# Shaping a minibinder against CheX

The site on chemotaxis protein CheX from a Halanaerobiaceae bacterium mixes methionines and other nonpolar residues with glutamates and asparagines. A binder must cover greasy surface without stranding polar groups away from water. All structures and binding outcomes described here are computational predictions, not observations.

Target sequence: MKATYINPIYIAAREVFQNMFSIELEREDLRVDEKIVPNHVINVSIGITGDLKGTIVFSFPEEMVFNLVEEMAGMEFKEFDTFMASAIGELANIITGNAMSNLSESGYSCNIVPPQITVGLNKSFSTASKQILIIPIQAGNKNFDLYISIKE

Starting minibinder: MDFRDDRSEDRRELKRKFVKIVMEKEFDRRDFREIRREVFRIMPRNRRIAYKLFFLIRILRREARENGNSREFREFLDDLYRKLARFFRRNR

Predicted starting complex, target first:
Amino acid sequence: MKATYINPIYIAAREVFQNMFSIELEREDLRVDEKIVPNHVINVSIGITGDLKGTIVFSFPEEMVFNLVEEMAGMEFKEFDTFMASAIGELANIITGNAMSNLSESGYSCNIVPPQITVGLNKSFSTASKQILIIPIQAGNKNFDLYISIKE
Amino acid sequence: MDFRDDRSEDRRELKRKFVKIVMEKEFDRRDFREIRREVFRIMPRNRRIAYKLFFLIRILRREARENGNSREFREFLDDLYRKLARFFRRNR
């Protein structure tokens, strides 16, 4: 797992959160694991194909997803419904699409696969790599995690 | 900043109207005219808000297609999307 893939992904997340929500992200210490078992309830999995292959998983606390989607939609939601899933999926798409554009500037030609949203704890995700990079991210008074399992 | 400004409540109302039309499958042509007018008022005056509207419209275009909203409403959303996209290309 090379820093050349990691920084473009994190930078894309940082820019989107600043532009969409006026939230300055702060990255915590990176971690490594062999499995993706997310720590939060709302998980968005995005497949990567092309010069790099694998999966990026966004793991959000449920309350955070409500806050983000309510800001986007201008209304409150009482439960996690299909619109909520579509909205958080689109946020992940935007971040990942921007990350792939950043990687294109570094010579990697990649595409993304439509997101899959999973709700619940103790779910595991299939990975293309035995080395998983975990980026814990502070977003104001909340945090979420990025799981990166990509290889050449 | 906590996302408040003098115009923030008006912008939340606009977003809410969009979402309700998609979710409830009910619309009034007066809503289209009002929504279009407000989007064009906001677009040149506040780039950050226009950016947020642009992403919301992307979500709603997908939802309107999947939710079976009318062709008229989907075309209205497509028109707004194209105008916002053109704005961001010209103001790079």

The 92-residue starting design cannot be placed on CheX with confidence. Each mutant is compared with the baseline, the best design up to that point.

## Helix 3 and its surroundings

Introducing R47->P and K52->Q into helix 3 of the binder is predicted to favor binding. A defined complex emerges, in which Q52 rests against target M20 and hydrogen-bonds to its backbone and to target E71. P47 makes no lasting contact. An amide that both donates and accepts hydrogen bonds plausibly suits this spot, although neither change is tested alone. Both are kept.

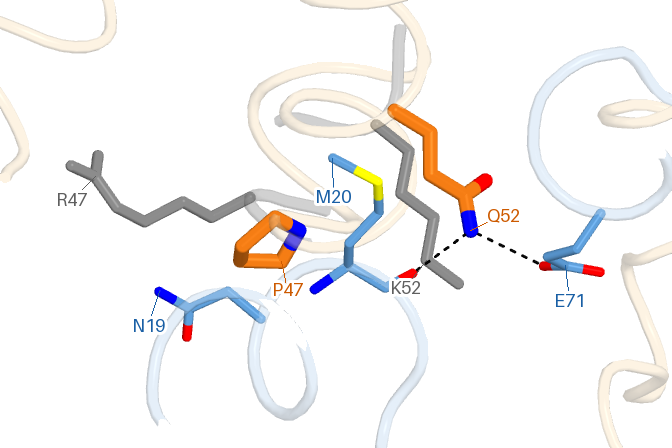
K52->Q and R47->P with target N19, M20 and E71; old side chains are gray, new ones orange and target residues blue. Here and below, any dashes link polar atoms that lie close in one sampled model; the text goes by what most predictions agree on, which may be fewer bonds.

Against the baseline, F55->W likely wins on predicted binding. The phenylalanine lies against target M20 and I94. Tryptophan keeps these partners, adds target F21, L68, V69, M72, A87, E90 and L91, and hydrogen-bonds to the backbone of target A87. The larger ring appears to fill a mostly nonpolar pocket while supplying an NH donor that phenylalanine lacks. Nearby, binder Y51 gains a hydrogen bond to target N98. W55 joins the baseline.

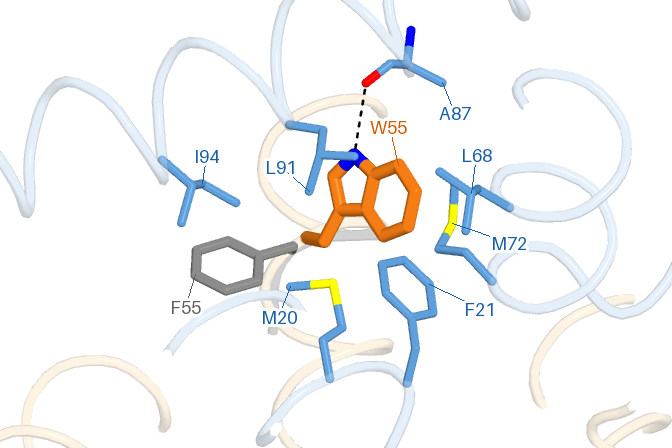
F55->W among target M20, F21, L68, M72, A87, L91 and I94.

Swapped into the baseline, I59->V and R62->V boost modelled binding. V59 retains target F83, S86, A87 and E90 but no longer reaches M72. V62 only grazes target E90, with which the arginine forms a salt bridge, while binder E63 gains contact with target F83. Smaller side chains may let the helix settle better, but the contacts do not clearly explain the gain. Both changes carry forward.

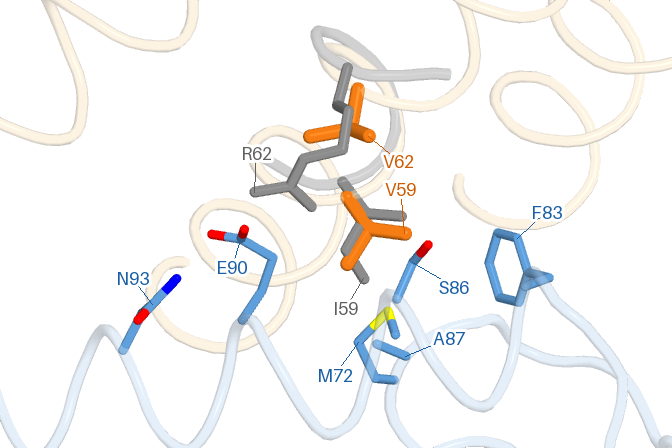
I59->V and R62->V with target M72, F83, S86, A87 and E90.

The binder is altered by F18->L, R48->K and R58->A, and its predicted grip tightens. Position 18, in helix 1, stays off the interface, and K48 covers target M20 and F21 as the arginine does. A58 gives up a salt bridge to target E90 and contact with I94, while binder Y51 picks up target V16. Pairing with E90 again seems dispensable, though no single change can be credited. All three are retained.

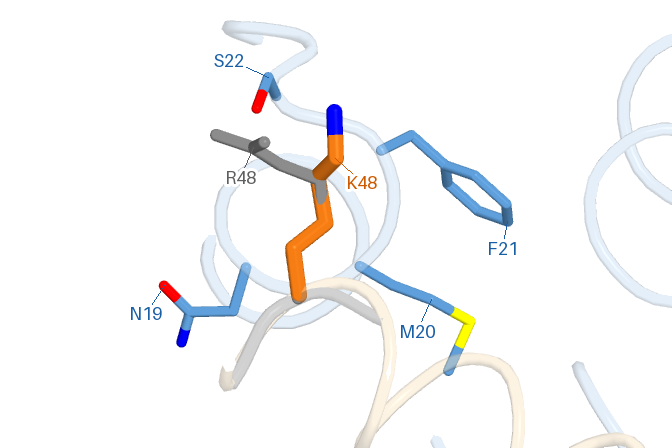
R48->K beside target N19, M20, F21 and S22.

Within the binding region, Q52->Y and W55->L are predicted to disfavor binding strongly. No reliable complex remains. Leucine probably underfills the tryptophan's pocket, and its side chain cannot bond to target A87, while tyrosine may be too bulky for the glutamine's place by target M20 and E71. Either could be responsible, and the baseline stands.

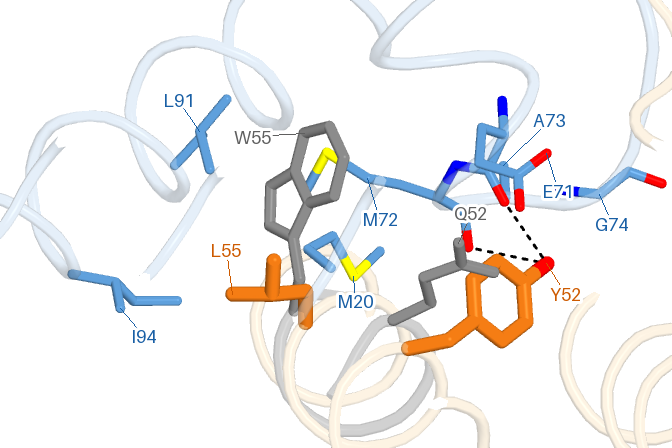
W55->L and Q52->Y with target M20, E71, M72, L91 and I94.

Compared with the baseline, the mutant carrying I42->V, F54->L and E66->I likely loses on computed binding. L54 lacks the phenylalanine's contact with target I94, I66 merely brushes target S86, and position 42 in helix 2 has no steady partner. Binder K15 and R16 also lose their packing against target G74. The cost cannot be assigned to one change, and the set is dropped.

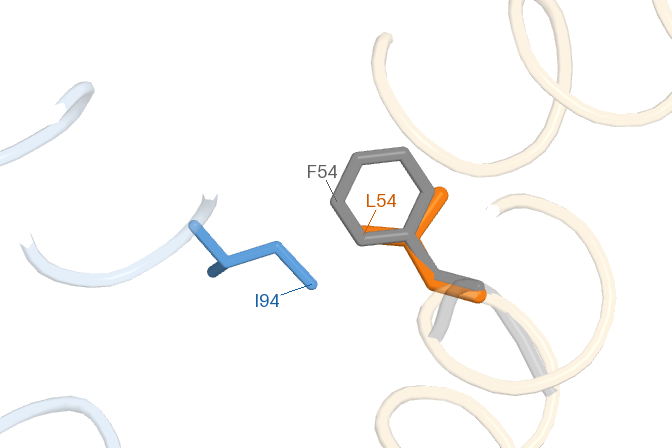
F54->L next to target I94.

Together, Q52->S, V59->I, E63->G and R92->Y severely impair predicted binding, leaving the binder's placement uncertain. In the baseline, Q52 hydrogen-bonds to target M20 and E71, E63 to target S86, and R92 to target N98 and N102. Serine may be too short to replace glutamine, and glycine may weaken helix 3, but these effects are not separated. None is kept.

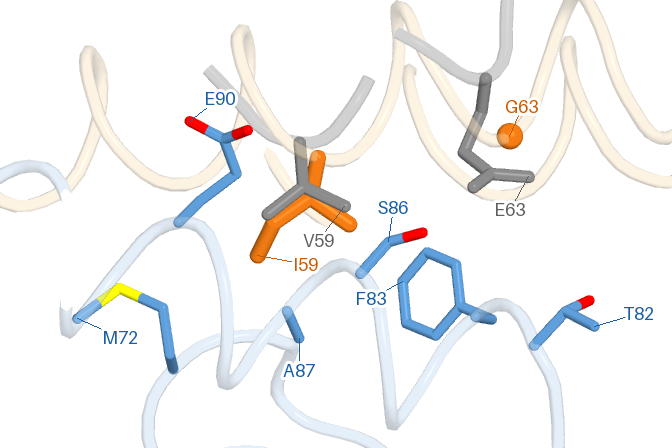
V59->I and E63->G with target M72, F83, S86, A87 and E90.

With L56->R and R92->L, the binder's modelled grip loosens sharply, and no dependable arrangement is found. The first change puts a charge where leucine meets the nonpolar side chain of target M72. The second removes the group that hydrogen-bonds to target N98 and N102. Both are plausible liabilities, and the baseline is unchanged.

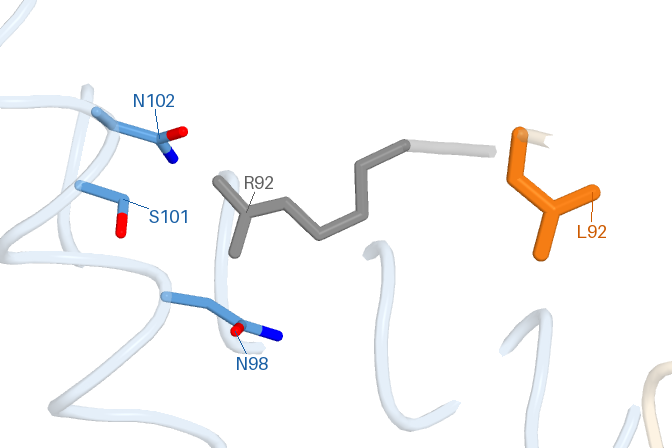
R92->L, laid onto the earlier design's pose, with target N98, S101 and N102.

## The rim and outer surface

Combining D2->A, F54->L, E63->Q and F73->I is expected to favor binding. Q63 stays against target F83 without the glutamate's hydrogen bond to S86, and L54 again lets go of target I94. Binder positions 2 and 73 make no steady contact. The contacts do not account for the improvement, but L54 is evidently tolerated in this company. All four changes enter the baseline.

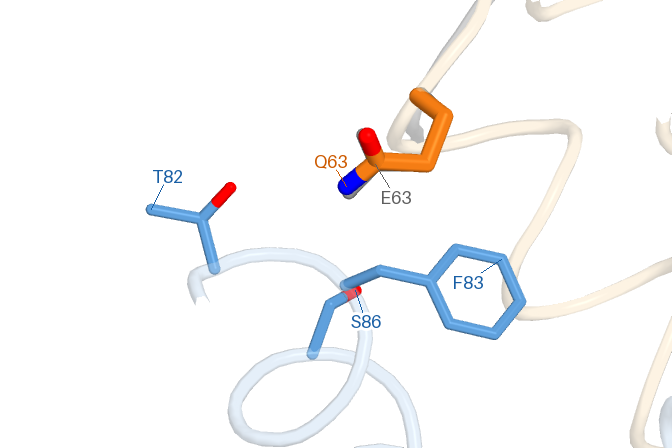
E63->Q beside target T82, F83 and S86.

Against this baseline, N67->R likely ties on predicted binding. Neither side chain engages CheX from this part of helix 3, and shifts elsewhere, including a hydrogen bond from binder Q63 to target S86, bring no net benefit. N67 stays.

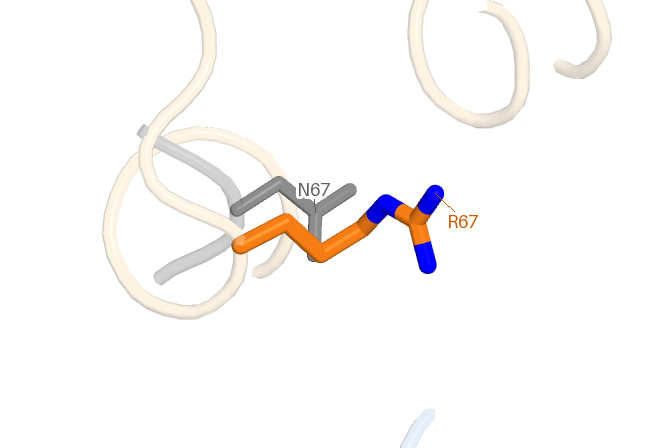
N67->R, with no target residue close enough to draw.

Swapping in K17->R and R89->L does not appreciably alter computed binding. These positions, in helix 1 and the binder's tail, have no persistent target contact before or after, which probably explains their tolerance. Neither change is adopted.

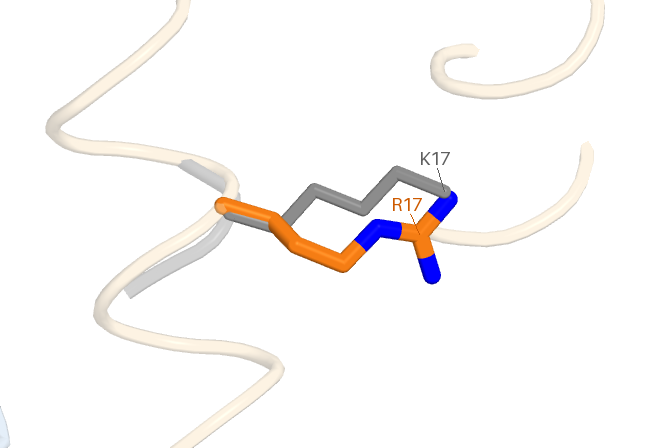
K17->R, with no target residue within drawing range.

## Helix 1 and the C-terminal region

The binder is altered by K15->T and F76->G, and its predicted grip loosens. In helix 1, K15 hydrogen-bonds to the backbone of target E71 and lies along M72, A73 and G74, whereas the shorter threonine reaches only A73. Binder R16 and V19 also lose target G74 and M75, respectively. Binder position 76 is off the interface, but glycine there could destabilize helix 4, so either change may contribute. Both are discarded.

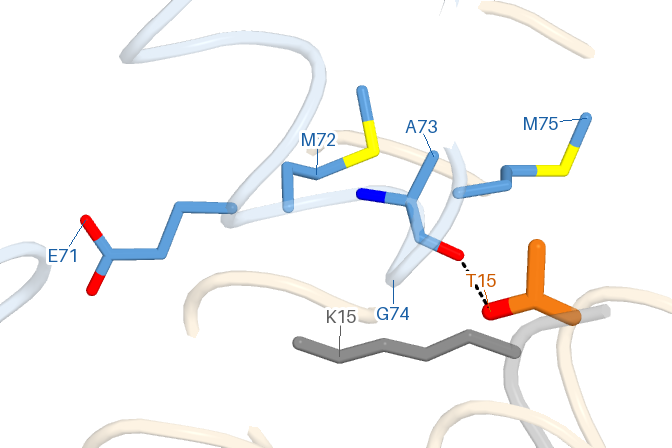
K15->T along target E71, M72, A73, G74 and M75.

R82->N in helix 4 and R90->E in the tail have a roughly neutral influence on modelled binding. Neither position holds on to CheX in either form, and positive charge here seems to matter little. The baseline keeps both arginines.

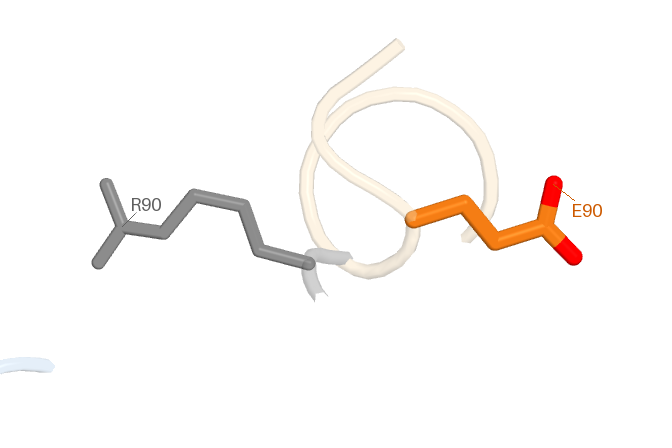
R90->E, with the old binder laid onto the new pose and no target residue near enough to draw.

## The central contact and supporting helices

Against the baseline, Q52->F likely loses on predicted binding, and by a wide margin. Phenylalanine cannot reproduce the hydrogen bonds to target M20 and E71, and it only skims M72. Binder R12 and K15 also lose their bonds to the backbone of target G74 and E71, respectively, and new contacts with target A73 do not compensate. This isolated change suggests that glutamine's size and polarity matter, consistent with the tyrosine and serine mutants. Q52 remains.

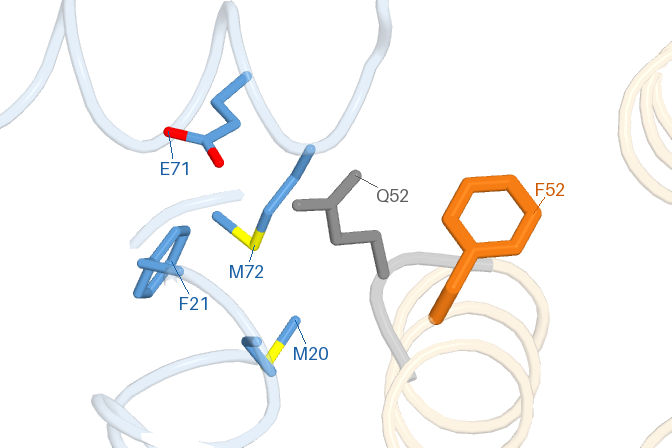
Q52->F with target M20, F21, E71 and M72.

Placed in the baseline, K20->L and M43->K impair predicted binding. Neither position, in helices 1 and 2, contacts CheX steadily, yet binder R12 and R92 lose hydrogen bonds to target G74 and N102, respectively. An indirect effect on how the binder's helices fit together is possible. The changes are not carried forward.

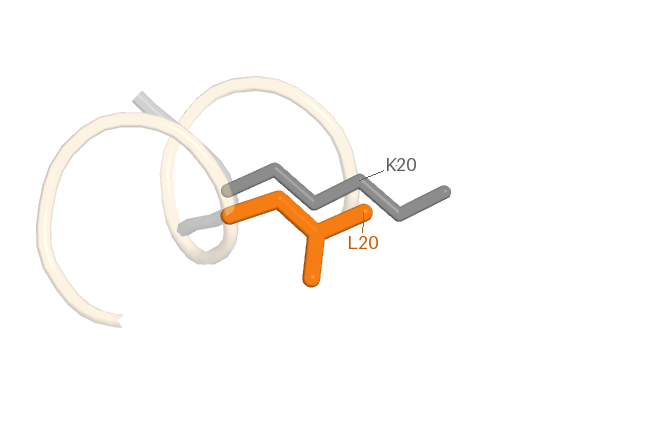
K20->L, with no target residue close enough to show.

## What CheX wants from a binder

The best design carries D2->A, F18->L, R47->P, R48->K, K52->Q, F54->L, F55->W, R58->A, I59->V, R62->V, E63->Q and F73->I. It is predicted to bind far better than the start, through a confidently modelled interface.

Final sequence: MAFRDDRSEDRRELKRKLVKIVMEKEFDRRDFREIRREVFRIMPRNPKIAYQLLWLIAVLRVQARENGNSREIREFLDDLYRKLARFFRRNR

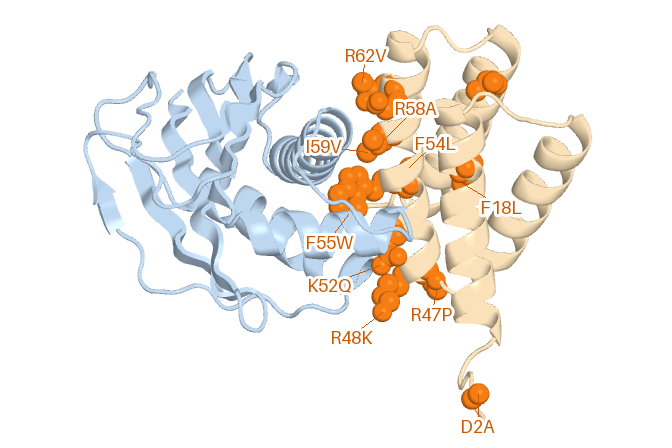
The final complex, with the target pale blue, the binder pale orange and side chains that differ from the start as orange spheres.

The predictions favor an interface built on binder helix 3. The clearest preferences are tryptophan at 55, filling the nonpolar pocket and bonding to the backbone of target A87, and glutamine at 52, bonding to target M20 and E71. Around them, the favored design has an aromatic hydrogen-bonding residue at 51, leucine at 56 against target M72, and compact nonpolar residues at 58, 59 and 62. Salt bridges to target E90 appear unnecessary.

At the edges, long basic side chains at binder positions 12, 15 and 16 reach the target backbone at E71 and G74, while binder R92 engages target N102 and E105.

The main thing to avoid is an aromatic ring at binder position 52. Combined mutants also argue, less certainly, against shrinking binder residues 15, 52 or 55, placing charge at 43 or 56, replacing R92, and putting glycine into the helices.